The target is a DUF6908 domain-containing protein. Its binding site combines a face of strands with neighboring loops, offering both charged and hydrophobic side chains.

Target sequence: MQTILHILKSAGGWNPGLSLTIDNAPYMPLVIEALDELGPCGLPALSVAHYGEQNGDLMRDPEMCFELSLAGSIADLNPFYYRNDYIGCEQWSRFITGTDYAYVCNLHRQHVSFAKVWDRNLQSQGFAEAFEQQRKQAA

The starting binder, an antibody Fv: VH: QVQLVQSGAEVKKPGASVKVSCKAFGYNLNLSVLHWVRQAPGQGLEWVGWIFPYNDATNYAQKFQGRVTMTRDTSISTAYMELSRLRSDDTAVYYCARMIGRSPEPYIWGQGTMVTVSS VL: DIQMTQSPSSVSASVGDRVTIACRASESVIYRLNWYQQRPGKAPQLLIYAASSLQSGVPSRFSGSGSGTDFTLTINSLQPEDFATYYCQQKRGGSSTFGGGTKLEIK

Folding the sequences together gives this model.
């Protein structure tokens, strides 16, 4: 999710109160929010979502949650959660139960693969550029 | 097994301060934002703020800015809320709570701490 | 701060009735809305998170709906243990606000 990392850097990085909505018509708005819990490996966590609308109700299409890690100067987003309200799907590929770490290997690979496709779409749709314009207008 | 245990009831005079403790059992206090919520007798719930024990970040409701301080001591798995310049309308039960996010972990609230402010 | 308006402030109902409680936000909270039940002398208990998701162990007679600014808690076929006070809570953007509460009393 390189597009998300670029937006985070431009927004001043992750913090527990982070909440961004990026409008980029005609595409669904992109919503990026810090979670109020660390991720499964004890790292800062965030939600990334598109919201559609059905009969006046907002529909996650999708929502994914990621841990933010820094390895030296390299940032990375590691998925652990997926939800899509149109297909009734909710999945945890990594989680804590009690003190135990759980890792669902095949599901995690599917989440990583989906995030790569989603990132290409976000990049081609110009969400990083839309955020920069939105940020400049607010300044 | 997962529990938040708060300090006992306190009686204070107007103008004083109170410091309520909240000790975590059965989970790592650093993993989640800890909320503080109060409830005056016969009244509704009122959010006071949160602390993120991982990095000591805080966020307070505007009503409490300048009067509330939230801290933690991770070595003893304990969070604190201190409210200063107490008034009679600060009389309430004060709760610490781990509220549900994107996690299968159970939600928990402390048992509450009654703080009475009277002359 | 986002204001939460909850209605009605109280409801009288009988066992077996259907009750609907409304909550309105002063600005969009998307899905960042929880519902809590509080019995007298007890800490609140979570019923619904993310507007419509039922917390583990909560009976299916409870349901939540809505998004954005307008939300509803519905209790179908009331049971004696459901007579309590109910609160909505928004959690958008790292802050939180509770509604004023709805006291559900036995008729």
């Amino acid at each position: 999710m390189q597009t998300i990392l670029h937006i985070l850097k431009s927004a001043g990085g992750w913090n527990p109160g982070l909440s961004l909505t990026i409008d980029n018509a005609p595409y669904m708005p992109l919503v990026i929010e810090a979670l109020d819990e660390l991720g499964p490996c004890g790292l800062p966590a965030l939600s990334v979502a598109h919201y559609g609308e059905q009969n006046g109700d907002l529909m996650r299409d999708p929502e994914m949650c990621f841990e933010l890690s820094l390895a030296g100067s390299i940032a990375d987003l590691n998925p652990f959660y997926y939800r899509n309200d149109y297909i009734g799907c909710e999945q945890w590929s990594r989680f804590i139960t009690g003190t135990d770490y759980a890792y669902v290997c095949n599901l995690h690979r599917q989440h990583v693969s989906f995030a790569k496709v989603w990132d290409r779409n976000l990049q081609s749709q110009g969400f990083a550029e839309a955020f920069e314009q939105q940020r400049k207008q607010a300044a | 097994q997962v529990q938040l245990v708060q300090s006992g009831a306190e009686v204070k005079k107007p103008g004083a301060s109170v410091k309520v403790s909240c000790k975590a059992f059965g989970y790592n206090l650093n993993l989640s934002v800890l909320h503080w919520v109060r409830q005056a007798p016969g009244q509704g719930l009122e959010w006071v703020g949160w602390i993120f024990p991982y990095n000591d970040a805080t966020n307070y409701a505007q009503k409490f800015q300048g009067r509330v301080t939230m801290t933690r001591d991770t070595s003893i798995s304990t969070a604190y809320m201190e409210l200063s310049r107490l008034r009679s309308d600060d009389t309430a039960v004060y709760y610490c709570a781990r509220m549900i996010g994107r996690s299968p972990e159970p939600y928990i609230w402390g048992q509450g701490t009654m703080v009475t402010v009277s002359s | 701060d986002i204001q939460m308006t909850q209605s009605p402030s109280s409801v009288s109902a009988s066992v077996g009735d259907r009750v609907t409680i409304a909550c309105r936000a002063s600005e969009s909270v998307i899905y960042r809305l929880n519902w809590y039940q509080q019995r007298p002398g007890k800490a609140p208990q979570l019923l619904i998170y993310a507007a419509s998701s039922l917390q583990s162990g909560v009976p299916s007679r409870f349901s939540g709906s809505g998004s954005g600014t307008d939300f509803t808690l519905t209790i179908n076929s009331l049971q004696p243990e459901d007579f309590a006070t109910y609160y909505c809570q928004q959690k958008r953007g790292g802050s939180s606000t509770f509604g004023g509460g709805t006291k559900l009393e036995i008729k």

The prefixes H: and L: mark the binder's heavy and light chains, and target residues have no prefix. Numbering is sequential along each chain. At the start, the heavy chain engaged the loop containing D36, E37 and L38, while the light chain lay against strand residues including Y51 and R60. All structures and changes in binding described here were predicted, not measured. Each trial was built on and compared with the best design so far, called the reference.

## Trial 1: H:E105Q

H:E105Q left predicted affinity about the same and was not kept. Both side chains rested against I96, while a hydrogen bond shifted from the backbone of G98 to that of I96. The negative charge at this CDR-H3 position appeared dispensable.

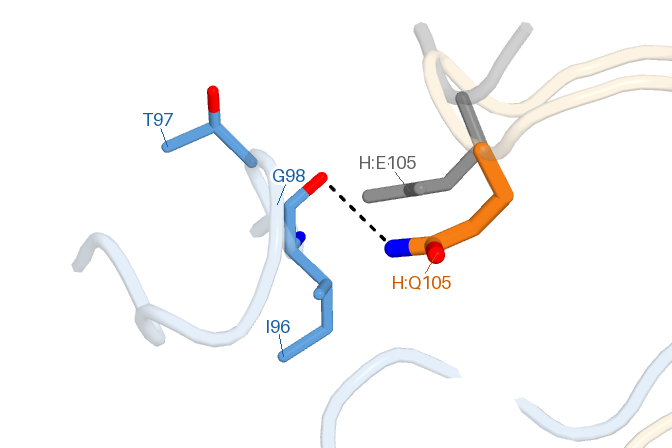
H:E105Q, with the old side chain gray, the new one orange, and target residues I96, T97 and G98 blue. The close-ups each come from a single predicted structure, whose polar contacts are dashed; the description keeps to bonds found in a majority of the models.

## Trial 2: L:R92Y

L:R92Y underperformed in silico and was dropped. The CDR-L3 arginine had hydrogen-bonded to T21. The tyrosine could not be placed reliably, so the cause remained uncertain.

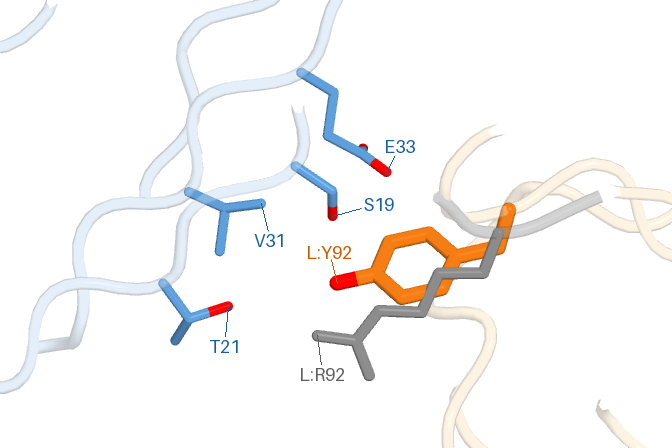
L:R92Y beside S19, T21, V31 and E33.

## Trial 3: L:G93H

L:G93H roughly tied with the reference and was set aside. Glycine had only grazed G17, S19 and E33, whereas histidine packed against S19 and hydrogen-bonded to it. Such a bond may merely repay the cost of displacing water.

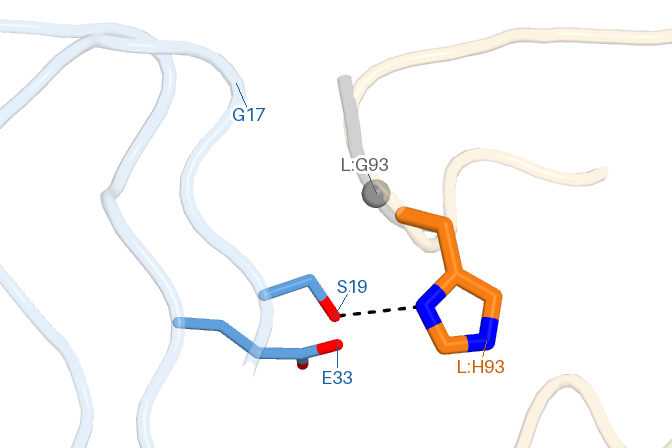
L:G93H near G17, S19 and E33.

## Trial 4: H:N30Q + H:R98Y

Predicted affinity fell with H:N30Q + H:R98Y, and neither was kept. H:N30 had just brushed L38, while H:R98 in CDR-H3 had formed a salt bridge with E37. Losing that charge pair was a plausible cause, but the replacements came together and neither new residue had a dependable modelled position.

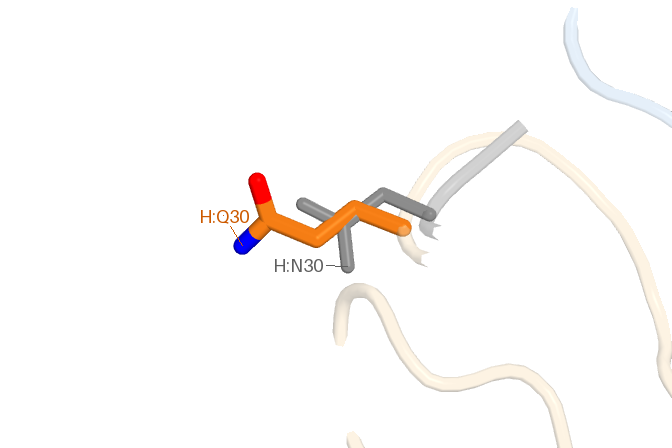
H:N30Q, with the variant overlaid on the earlier design's pose and no target residue close enough to draw.

## Trial 5: H:P104A

H:P104A was inferior by the score, so the starting design remained the reference. The proline had lain against W92 and F95. Its ring may have supplied packing or shaped CDR-H3, but the alanine's placement was too uncertain to tell.

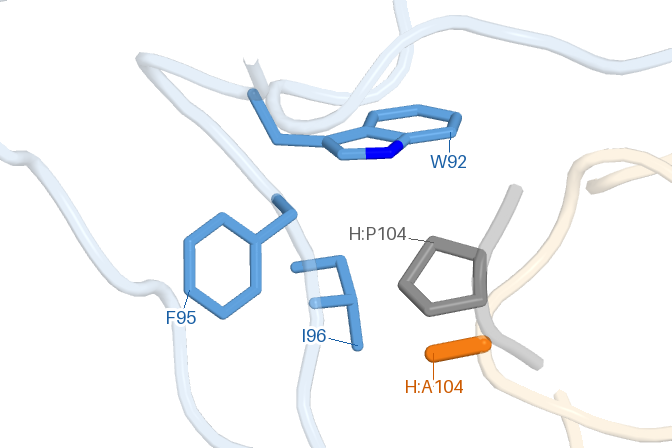
H:P104A with W92, F95 and I96.

## Trial 6: H:L31R

With H:L31R, predicted affinity rose sharply, and the variant became the reference. This CDR-H1 position kept its main-chain hydrogen bond with L38, and arginine added a bond to the backbone of G39. Elsewhere, the backbones of H:R102 and H:S103 gained bonds to E37, and L:Y31 traded a bond to the L58 backbone for one to Y51. A long, positive hydrogen-bond donor probably suited this acidic loop better than leucine did.

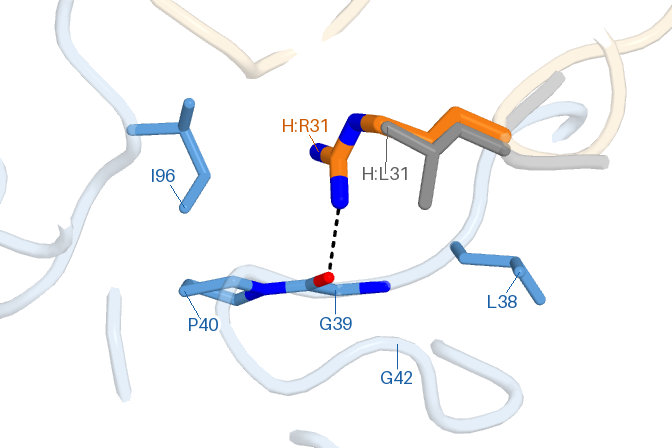
H:L31R among L38, G39, P40, G42 and I96.

## Trial 7: H:S103H

H:S103H made little difference to predicted affinity and was not retained. Histidine preserved the backbone bond to E37 and added packing there. However, H:R102 lost contacts with Y81 and W92, and H:P104 with F95, perhaps cancelling the gain.

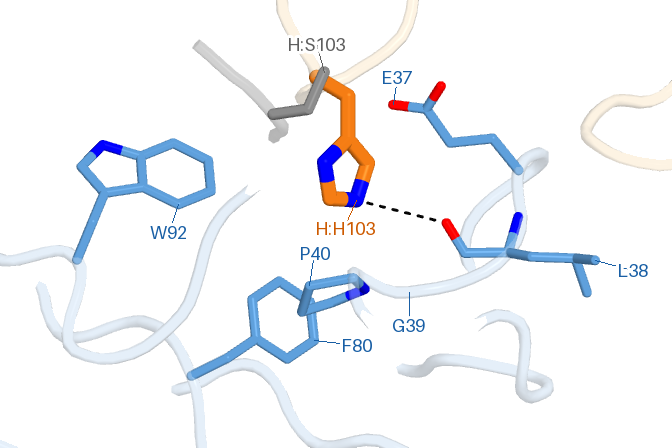
H:S103H with E37, L38, F80 and W92.

## Trial 8: H:Y54G + H:G101S

Predicted affinity decreased with H:Y54G + H:G101S, and the pair was discarded. Glycine removed the CDR-H2 ring that had packed against L38. Serine gained hydrogen bonds to D36 and H:R31 formed a salt bridge with E37, but H:R102 and H:S103 lost their backbone bonds to E37. The lost packing may have outweighed the polar gains, although neither replacement was tested alone.

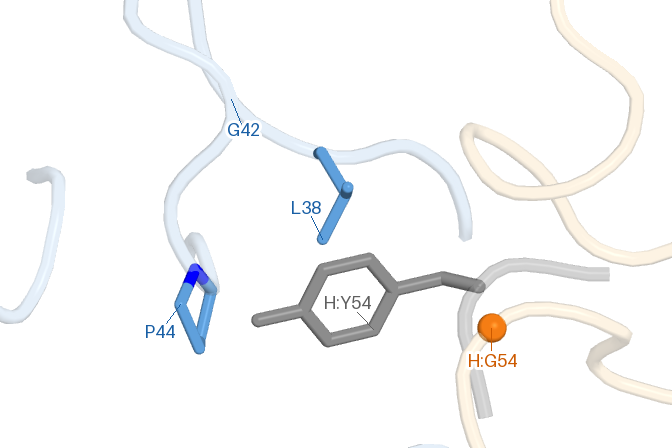
H:Y54G near L38, G42 and P44.

## Trial 9: H:F52V

H:F52V underperformed the reference in silico and was rejected. Phenylalanine in CDR-H2 had spanned W14, P16 and L38, of which valine reached only L38. H:R31 also lost its bonds to L38 and G39, gaining one to P40. Valine seemed too small to cover this hydrophobic patch.

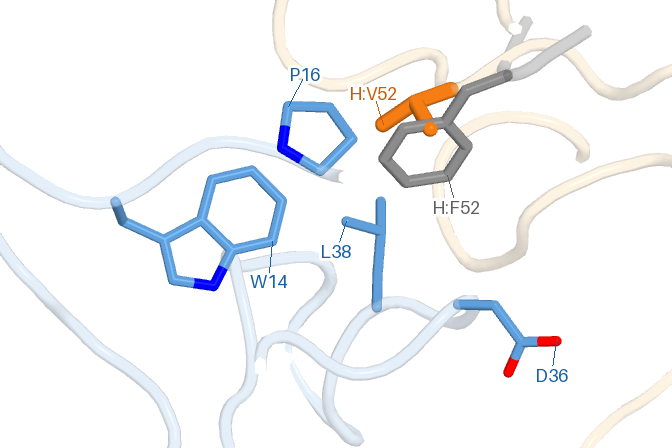
H:F52V beside W14, P16, D36 and L38.

## Trial 10: H:N30T + L:Y31H

H:N30T + L:Y31H was about level by the score, leaving the reference unchanged. Threonine, like asparagine, scarcely met L38. In CDR-L1, tyrosine had hydrogen-bonded to Y51 and E63, while histidine bonded to Y51 and R60. Both rings packed against Y51, suggesting an exchange of comparable contacts.

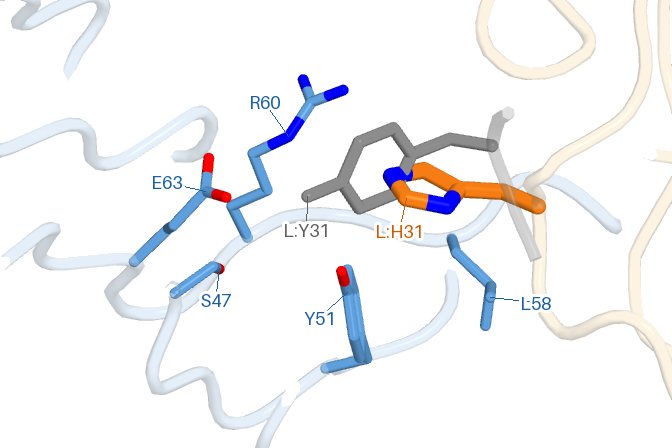
L:Y31H with Y51, L58, R60 and E63.

## Trial 11: H:R102F

H:R102F was superior by the score and was carried forward. Arginine had packed against L35, C65 and Y81 and formed a salt bridge with E63. Phenylalanine kept that packing and extended it to E37, F80 and W92. The largely hydrophobic pocket apparently favored an aromatic ring, enough to offset losing the E63 salt bridges from both this position and L:R32.

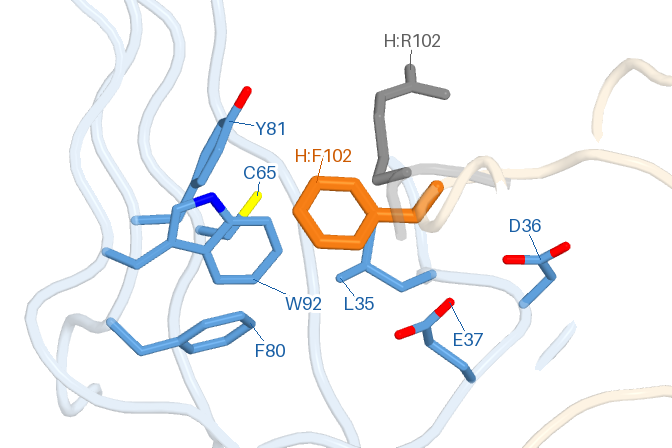
H:R102F among L35, C65, F80, Y81 and W92, with the old binder overlaid on the new pose.

## Trial 12: H:V33N

Predicted affinity increased with H:V33N, which joined the reference. Asparagine retained valine's packing and main-chain bond with D36 and added a side-chain hydrogen bond to it. H:H35 also bonded to D36, while H:F52 and H:Y54 gained packing against P44 and L43, respectively. An amide was plausibly a better neighbor for the carboxylate than valine's methyl groups.

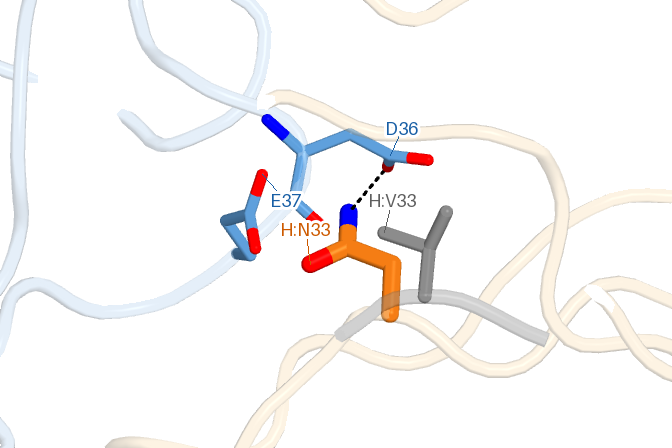
H:V33N next to D36 and E37.

## Trial 13: H:S32A + L:Y31E

H:S32A + L:Y31E outperformed the reference in silico, and both were kept. Alanine lay against E37 as serine had. Glutamate exchanged tyrosine's packing against Y51 and L58 for a salt bridge with R60, and L:R32 gained a bond to Y51. Charge pairing was a reasonable explanation, but neither replacement could be credited alone. The side-chain bonds from H:N33 and H:H35 to D36 disappeared, suggesting they were not essential.

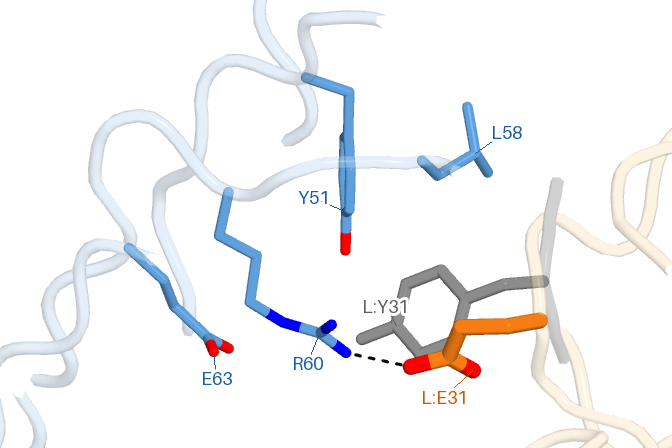
L:Y31E with Y51, L58, R60 and E63.

## Trial 14: H:I100Y

Predicted affinity held roughly steady with H:I100Y, which was not adopted. Both side chains only skimmed D36, so the ring seemed to have little to engage. H:N33 and H:H35 regained their bonds to D36, while H:F102 lost its backbone bond there.

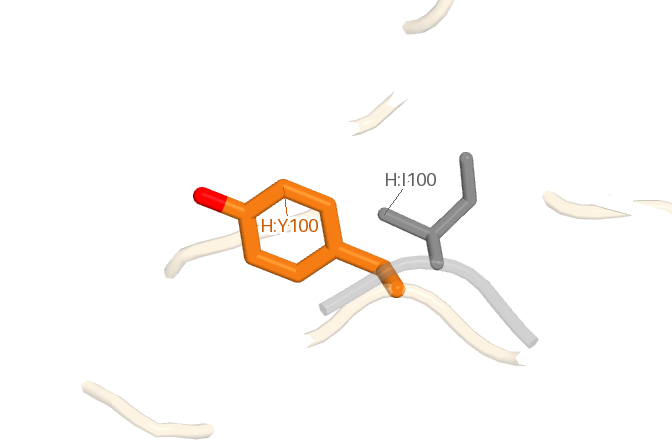
H:I100Y, with no target residue near enough to be shown.

## Trial 15: L:R92V

L:R92V performed on a par with the reference in silico and was not kept. Arginine had been bonding to S19 and T21 and pairing with E33, whereas valine made only glancing contact. Those polar contacts apparently added little overall, so tyrosine's result in trial 2 may have reflected its bulk, though the reference differed then.

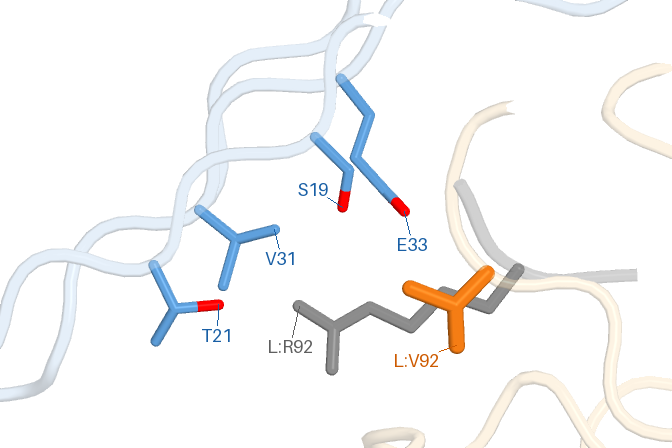
L:R92V beside S19, T21, V31 and E33.

## The overall best design

The best design carried H:L31R + H:S32A + H:V33N + H:R102F + L:Y31E. Its predicted affinity was far higher than that of the start, and its interface was modelled with confidence.

Final sequence: VH: QVQLVQSGAEVKKPGASVKVSCKAFGYNLNRANLHWVRQAPGQGLEWVGWIFPYNDATNYAQKFQGRVTMTRDTSISTAYMELSRLRSDDTAVYYCARMIGFSPEPYIWGQGTMVTVSS VL: DIQMTQSPSSVSASVGDRVTIACRASESVIERLNWYQQRPGKAPQLLIYAASSLQSGVPSRFSGSGSGTDFTLTINSLQPEDFATYYCQQKRGGSSTFGGGTKLEIK

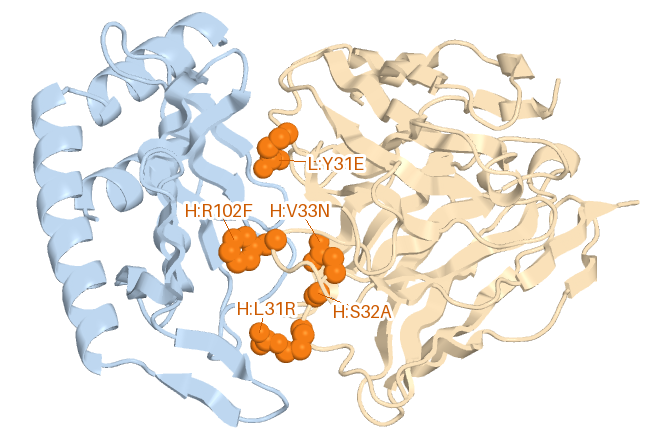
The whole final complex, with the target pale blue, the binder pale orange, and side chains that differ from the start as orange spheres.

The predictions favored a binder that held the target's acidic loop through polar contacts. Arginine at H:31 gave the largest gain, asparagine suited H:33, and H:R98 and L:K91 paired with E37 and D36. Hydrophobic surfaces called for aromatic rings: phenylalanine at H:102 among L35, C65, Y81 and W92, phenylalanine at H:52 over W14, P16 and L38, and probably tyrosine at H:54. Glutamate at L:31, facing R60, was favored together with alanine at H:32.

The predictions argued against shrinking H:F52, replacing H:P104 with alanine, or placing tyrosine at L:92, and less directly against removing H:R98 or H:Y54. Extra hydrogen bonds alone, as at L:93, did not ensure higher predicted affinity.